Student: How does the starting nanobody sit on its target, an N-acetyltransferase?

Target: MATEFSDQTDASRYAMHVDGELVGVLDYRILGDSISLTRAFTVPHHRGKGYAAQLVEYAVGEIEKGGTLRIVPMCWYVADWFEAHPDRAALLQRRAG

Starting binder: QVQLQESGGGLVQAGGSLRLSCAASGYTVSSYISGWYRQAPGKEREFVAAINTKGSLNYADSVKGRFTISRDNAKNTVYLQMNSLKPEDTAVYYCAAANVRISYTLYWGQGTQVTVSS

The two are predicted to dock like this:
Amino acid sequence: MATEFSDQTDASRYAMHVDGELVGVLDYRILGDSISLTRAFTVPHHRGKGYAAQLVEYAVGEIEKGGTLRIVPMCWYVADWFEAHPDRAALLQRRAG
Amino acid sequence: QVQLQESGGGLVQAGGSLRLSCAASGYTVSSYISGWYRQAPGKEREFVAAINTKGSLNYADSVKGRFTISRDNAKNTVYLQMNSLKPEDTAVYYCAAANVRISYTLYWGQGTQVTVSS
Repeated sequence: MATEFSDQTDASRYAMHVDGELVGVLDYRILGDSISLTRAFTVPHHRGKGYAAQLVEYAVGEIEKGGTLRIVPMCWYVADWFEAHPDRAALLQRRAG
Repeated sequence: QVQLQESGGGLVQAGGSLRLSCAASGYTVSSYISGWYRQAPGKEREFVAAINTKGSLNYADSVKGRFTISRDNAKNTVYLQMNSLKPEDTAVYYCAAANVRISYTLYWGQGTQVTVSS
């Protein structure tokens, strides 16, 4: 089983593929010093397998590495993720570059 | 407006205990993720403990079993009970509050010094 994560910048979304099939996306919008995570979507027949959580973890990790943007969890799924990972709450604040 | 006020810091011998308090105003503590962070001289601010809006607890590995975070909704206050203190726990301790549903904002207190002597 091959799991692939990507930042599809032309479509403003993170994407997850498993064995070459798209299983989910996480839409974002960058404005000023913020990246809003606006919509989490898992392909219906791939739901219930933890893919959305893996994709959020990937996206949060990439944003942290990328520097200064603060995360705005506009999607309820992402807000729930921060409830489960309160140790990551500092990412809600812009970081010095 | 949102304000966080820490208290309870001080000087304590290794093996001792302290209880830190974070009095909140301008919001209801149960509606926010509440946490404690600390910063020792020359080090980055690091996560210590958190309690989320559902009451779920999270601790840094270095403090598990020794520190307890709790919340008193009637007093609008968050606590950090620190037991079995070590010199390595010496730091300025900050409380923090985050709203992930509406304001998407992280607030910090001003910090309280904890010094653990050997």

Tutor: The structures, and every judgement of whether binding rises, falls or holds, are computed rather than measured. Numbering is sequential along each chain, with no antibody scheme.

Binder Ile33 in CDR1 and Asn52 and Thr53 in CDR2 surround Glu83 on a target helix. Binder Ala50 and Asn58 rest on target Pro86, and framework Phe47 meets target Asp87. CDR3 spans that helix and a target strand, while framework Trp108 hydrogen-bonds to target Gln93. Each variant edits the best binder so far, the parent sequence.

Student: What's the verdict on isoleucine 33 to methionine, alanine 50 to methionine and valine 100 to leucine? The originals touch target Glu83, Pro86 and Ala79.

Tutor: Unfavourable, with much weaker predicted binding. No reliable pose emerges; the larger side chains may crowd the helix.

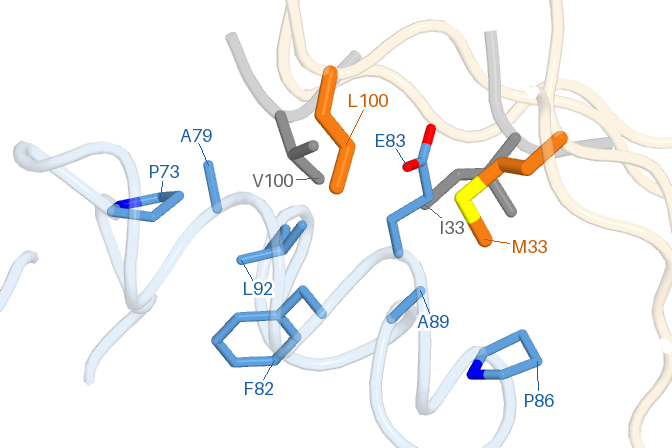
Valine 100 to leucine and isoleucine 33 to methionine near target Ala79, Glu83 and Pro86, with old side chains gray, new ones orange and target residues blue. In every panel, a dashed line is a polar contact in that particular model; only those that persist from model to model count as bonds in the text.

Student: Characterise asparagine 52 to serine, arginine 101 to lysine and tyrosine 104 to lysine. Asn52 bonds to target Glu83's backbone, Arg101 pairs with target Asp80, and Tyr104 covers target Val72, Pro73 and Met74.

Tutor: Greatly impaired predicted binding. Ser52 keeps its bond, but Lys101 only grazes target Ala79 and Lys104 loses steady contact. A new salt bridge from binder Lys54 to Asp80 apparently cannot compensate.

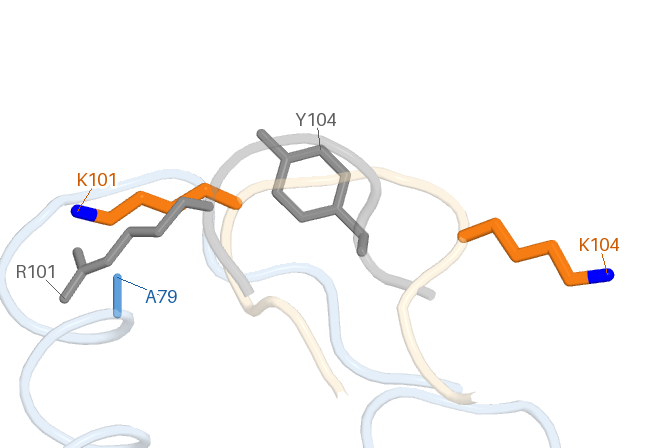
Tyrosine 104 to lysine and arginine 101 to lysine, overlaid near target Ala79.

Student: Do lysine 54 to arginine, asparagine 58 to histidine and threonine 105 to arginine gain affinity? Lys54 grazes target Glu83, Asn58 meets target Pro86, and Thr105 has no steady partner.

Tutor: Yes, predicted affinity improves, and this becomes the parent sequence. Arg54 and His58 keep the old contacts, while Arg105 approaches target Arg70, another positive charge. These contacts don't explain the gain.

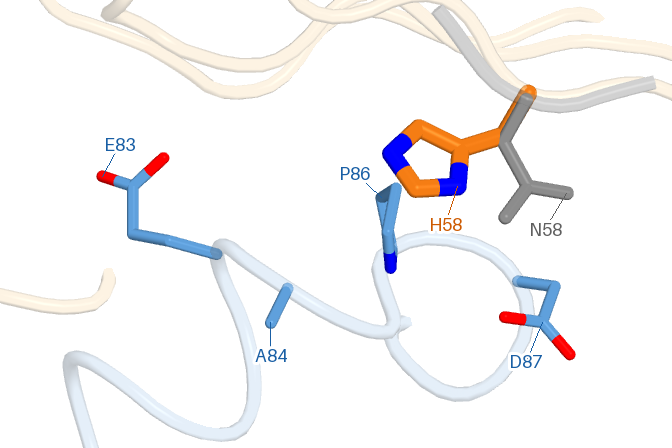
Asparagine 58 to histidine near target Pro86 and Asp87.

Student: What's the verdict on arginine 54 to asparagine, arginine 101 to histidine and tyrosine 104 to leucine? Their target partners include Glu83, Asp80 and Val72, respectively.

Tutor: Unfavourable: modelled binding is far weaker, and the pose is uncertain. Disturbing both the salt bridge and the aromatic packing may be responsible.

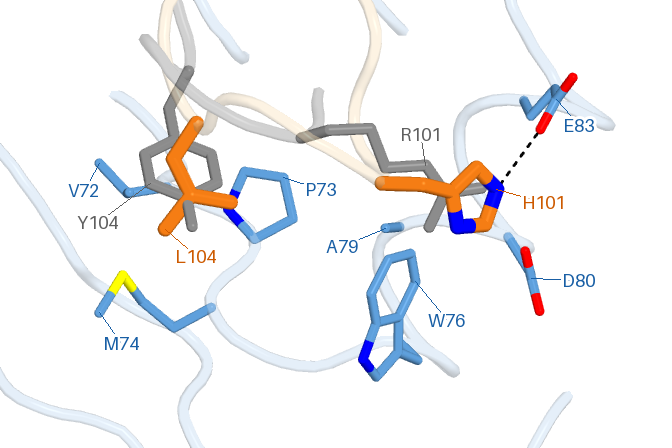
Tyrosine 104 to leucine and arginine 101 to histidine near target Val72, Met74 and Asp80.

Student: Characterise isoleucine 33 to threonine, alanine 98 to leucine and leucine 106 to proline. On the target, Ile33 meets Glu83 and Pro86, Ala98 skims Ala89 and Leu92, and Leu106 lies against Ala90 and Gln93.

Tutor: Severely impaired predicted binding, without a dependable pose. Proline may distort CDR3, and Leu98 may lack room.

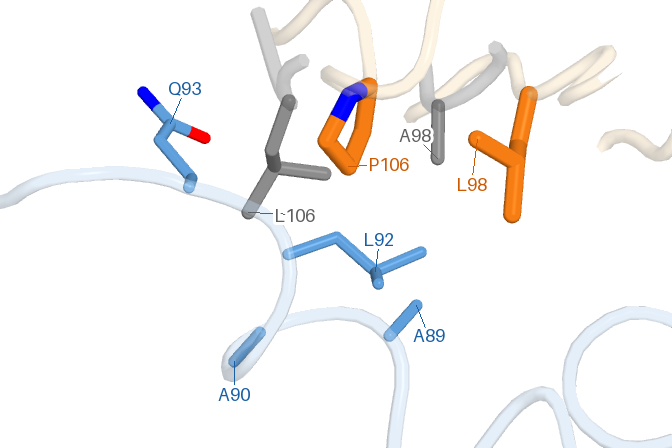
Leucine 106 to proline and alanine 98 to leucine near target Ala89, Ala90 and Gln93.

Student: Is affinity gained with isoleucine 33 to valine, valine 100 to isoleucine and tyrosine 104 to tryptophan? The first two flank target Glu83; Tyr104's backbone hydrogen-bonds to target Arg70.

Tutor: No, predicted affinity falls sharply. Val33 hardly reaches Glu83, Ile100 trades it for target Phe82 and Leu92, and Trp104 keeps the packing but loses the bond. Even similar side chains seem to upset the fit.

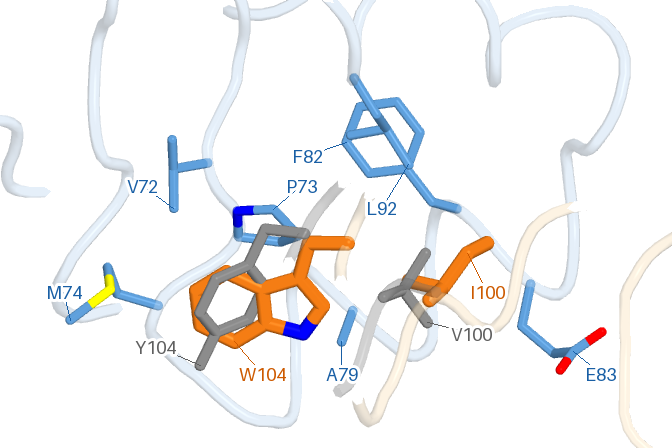
Tyrosine 104 to tryptophan and valine 100 to isoleucine near target Pro73, Phe82 and Leu92.

Student: Your verdict on arginine 54 to lysine, histidine 58 to tyrosine and leucine 106 to isoleucine? They sit by target Glu83, Pro86 and Gln93, respectively.

Tutor: Unfavourable, with far weaker computed binding and no clear placement. Lys54 restores the starting residue, so suspicion leans toward the larger ring or isoleucine's branching.

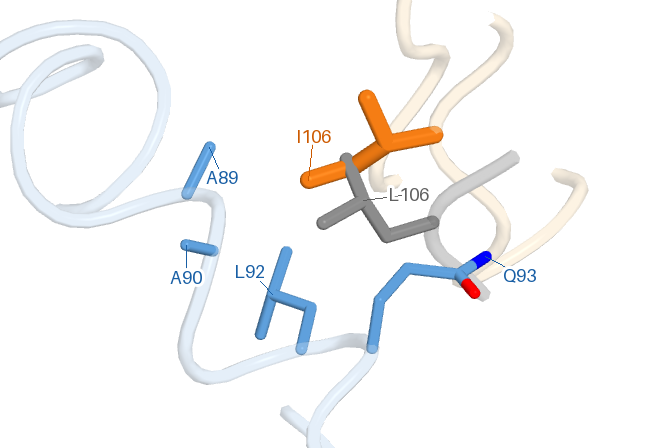
Leucine 106 to isoleucine near target Ala90 and Gln93.

Student: Characterise arginine 54 to alanine, arginine 101 to histidine and tyrosine 104 to glycine. The originals brush target Glu83, pair with target Asp80 and cover the target strand.

Tutor: Impaired predicted binding. On the target, Ala54 finds no steady partner, His101 meets Trp76 and Ala79 and hydrogen-bonds to Asp80, and Gly104 makes only glancing contacts. Losing the ring plausibly hurts, though contacts don't explain why this drop is milder than with Leu104.

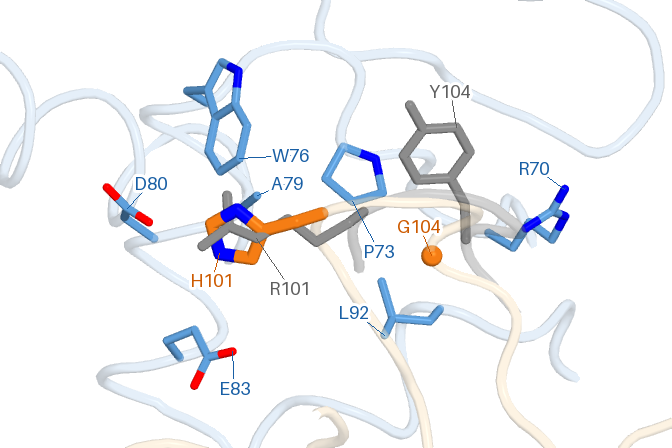
Arginine 101 to histidine and tyrosine 104 to glycine near target Pro73, Trp76 and Asp80.

Student: Do valine 100 to isoleucine, tyrosine 104 to histidine and leucine 106 to isoleucine raise affinity? Their target contacts include Glu83, Met74 and Ala90, respectively.

Tutor: No, they greatly reduce predicted affinity. All those contacts go, along with the bond to target Arg70. Ile100 reaches target Phe82 and Leu92, and Ile106's backbone bonds to target Gln93, but that seems insufficient.

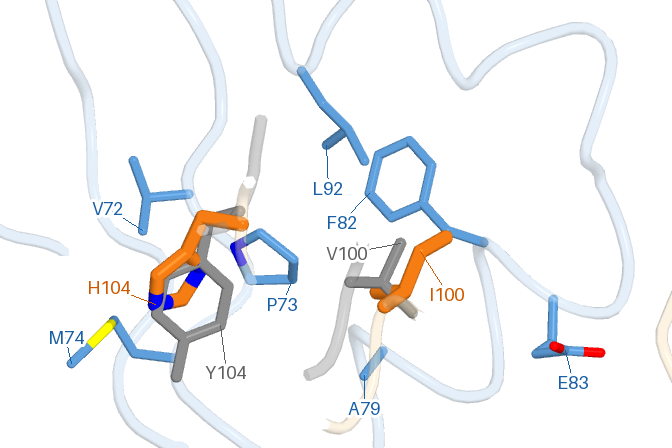
Tyrosine 104 to histidine and valine 100 to isoleucine near target Val72, Pro73 and Phe82.

Student: What's the verdict on asparagine 52 to phenylalanine, alanine 98 to serine and arginine 105 to serine? Asn52 bonds to target Glu83, Ala98 skims target Leu92, and Arg105 neighbours target Arg70.

Tutor: Strongly unfavourable for predicted binding, with no trustworthy pose. Phenylalanine's side chain cannot supply asparagine's hydrogen bond, which may contribute.

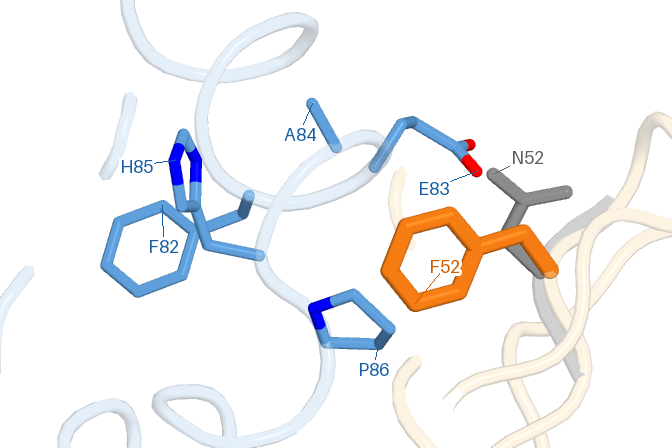
Asparagine 52 to phenylalanine, overlaid on the parent's pose near target Glu83 and Pro86.

Student: Characterise threonine 53 to asparagine, arginine 105 to isoleucine and leucine 106 to valine. Thr53 bonds to target Glu83 through backbone and side chain; the others adjoin target Arg70 and Ala90.

Tutor: Heavily impaired modelled binding, and the placement is unresolved. Asparagine may not reproduce threonine's bonding geometry, and valine has less reach than leucine.

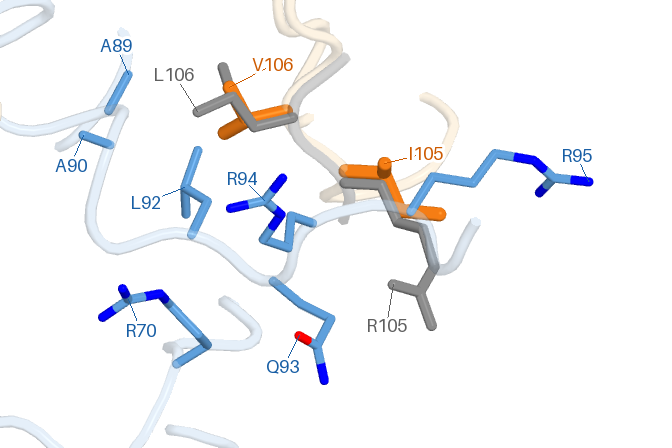
Leucine 106 to valine and arginine 105 to isoleucine near target Arg70, Ala90 and Gln93.

Student: Does affinity rise with asparagine 52 to aspartate, asparagine 99 to isoleucine and arginine 105 to glutamine? Asn52 holds target Glu83, Asn99 brushes target Leu92, and Arg105 lies near target Arg70.

Tutor: No, expected affinity drops steeply, leaving no credible pose. Aspartate cannot donate the side-chain hydrogen bond and may repel Glu83.

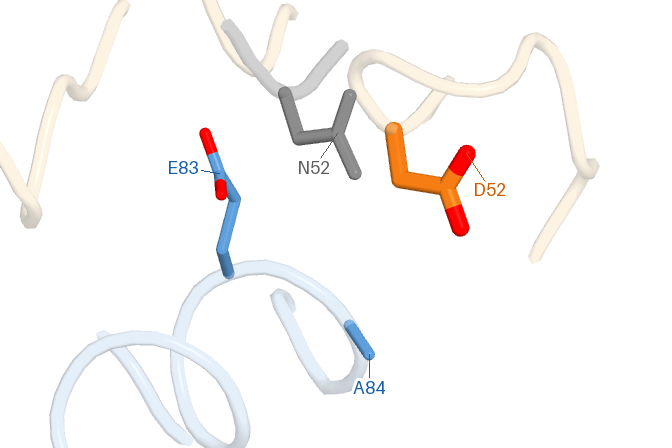
Asparagine 52 to aspartate near target Glu83 and Ala84.

Student: Your verdict on isoleucine 33 to tyrosine, histidine 58 to leucine and leucine 106 to isoleucine? The first two touch target Pro86, and Leu106 touches target Ala90 and Gln93.

Tutor: Unfavourable, with much weaker predicted binding. The pose is uncertain, so crowding by Tyr33 is only a guess.

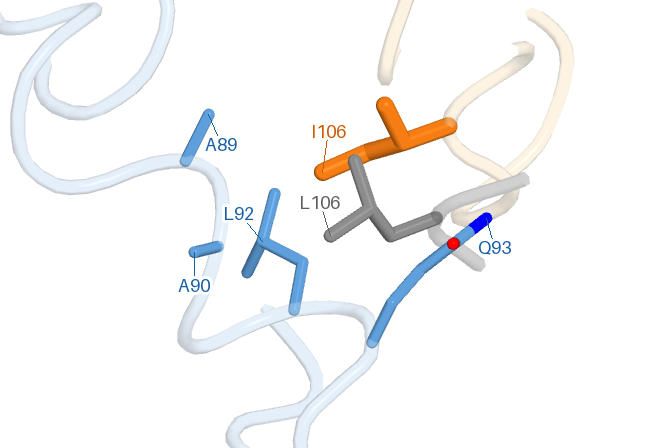
Leucine 106 to isoleucine beside target Ala90, Leu92 and Gln93.

Student: Characterise threonine 53 to serine, arginine 105 to leucine and leucine 106 to proline, at positions facing target Glu83, Arg70 and Gln93.

Tutor: Greatly impaired computed binding, with no settled pose. Serine keeps a hydroxyl, so proline's constrained backbone is a likelier suspect, though it isn't tested alone.

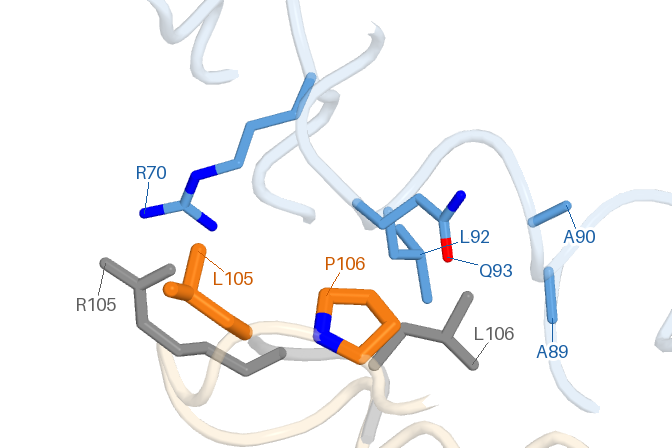
Leucine 106 to proline and arginine 105 to leucine near target Arg70, Ala90 and Gln93.

Student: Do isoleucine 33 to valine, threonine 53 to isoleucine and tyrosine 104 to phenylalanine gain affinity? The first two contact target Glu83; Tyr104 covers the target strand.

Tutor: No, predicted affinity is far lower, and no pose is reliable. Phenylalanine retains the ring, so losing Thr53's hydroxyl may matter more.

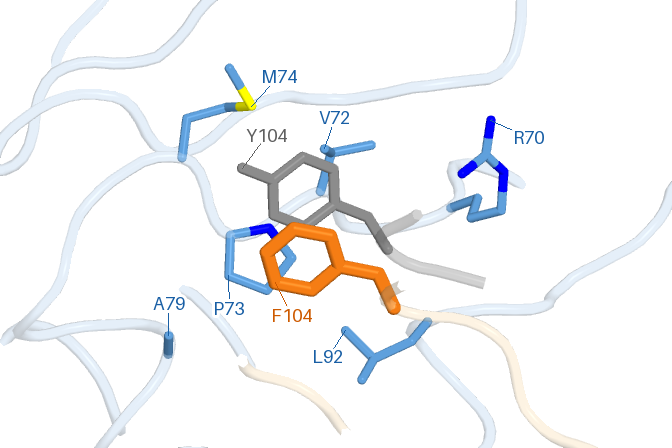
Tyrosine 104 to phenylalanine near target Val72, Pro73 and Met74.

Student: What's the verdict on threonine 53 to tyrosine, histidine 58 to valine and tyrosine 104 to valine? They meet the target's Glu83, Pro86 and strand.

Tutor: Unfavourable: predicted binding weakens greatly, without a convincing pose. These edits probably disturb hydrogen bonding and ring packing at once.

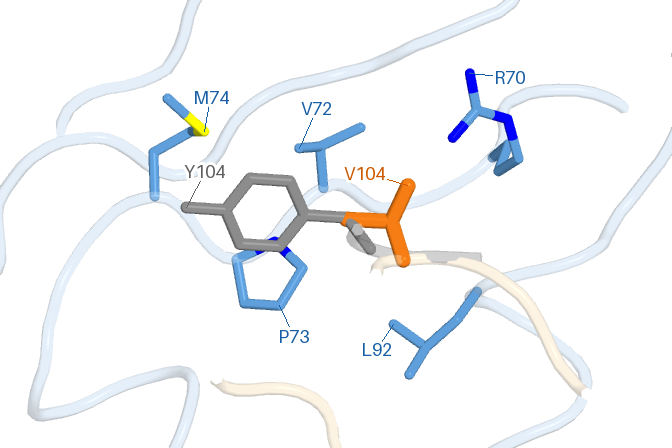
Tyrosine 104 to valine near target Arg70, Val72 and Met74.

Student: Characterise asparagine 99 to serine, isoleucine 102 to tyrosine and serine 103 to threonine. Asn99 grazes target Leu92; the others lack steady target contacts.

Tutor: Improved predicted binding, making this the parent sequence. Contacts at these positions are unchanged and don't explain it; a better-supported CDR3 shape is one possibility.

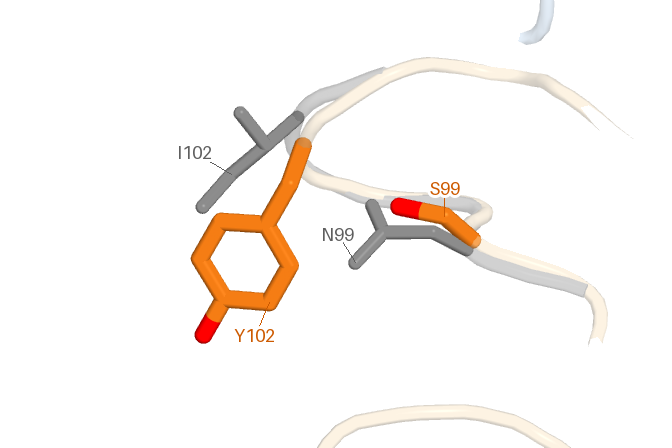
Asparagine 99 to serine and isoleucine 102 to tyrosine, with no target residue near enough to draw.

Student: Is affinity gained with isoleucine 33 to glycine, asparagine 52 to threonine and arginine 105 to glutamine? The first two contact target Glu83, and Arg105 now rests against target Arg70.

Tutor: No, predicted affinity falls, and the binder sits differently. On the target, Gly33 grazes Met74, Thr52 meets Met74, Cys75 and Trp76, and Gln105 touches Asp27 and Tyr28 while bonding to the Ala11 and Ser12 backbones. A looser hold on Glu83 may permit the shift.

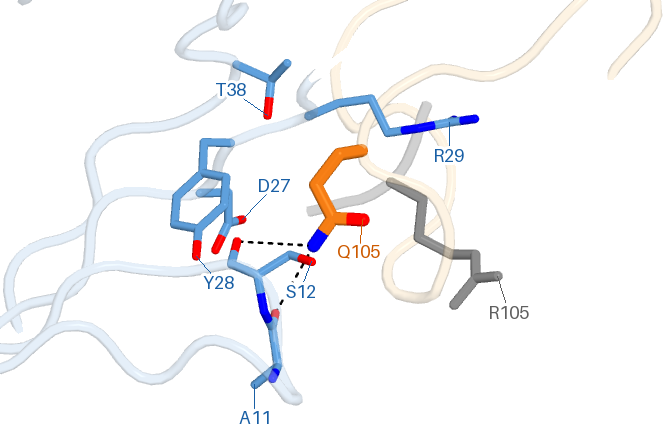
Arginine 105 to glutamine, overlaid near target Ala11, Ser12, Asp27 and Tyr28.

Student: Which design is best overall?

Tutor: The one carrying Arg54, His58, Ser99, Tyr102, Thr103 and Arg105. Its modelled interface is confident, and its predicted binding is far better than the start's.

Final binder: QVQLQESGGGLVQAGGSLRLSCAASGYTVSSYISGWYRQAPGKEREFVAAINTRGSLHYADSVKGRFTISRDNAKNTVYLQMNSLKPEDTAVYYCAAASVRYTYRLYWGQGTQVTVSS

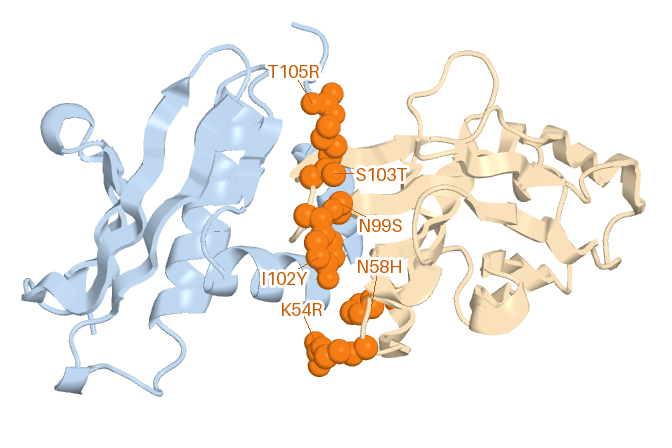
The final complex, with the target pale blue, the binder pale orange and side chains differing from the start as orange spheres.

Student: What does this target want from a binder?

Tutor: The predictions favour surrounding target Glu83 with compact hydrogen-bond donors, Asn52 and Thr53, and modest hydrophobic side chains, Ile33 and Val100. They favour small Ala50 and His58 against target Pro86, positive Arg101 at target Asp80, and aromatic Tyr104 across target Val72 to Met74, its backbone bonded to target Arg70. Binder Phe47 covers target Asp87, while Leu106 and Trp108 hold target Gln93.

Since edits come in groups, individual preferences remain inferences. Still, the predictions argue against bulk or negative charge beside Glu83, and against replacing Tyr104 or Leu106 even conservatively. They favour keeping that core and exploring its edges.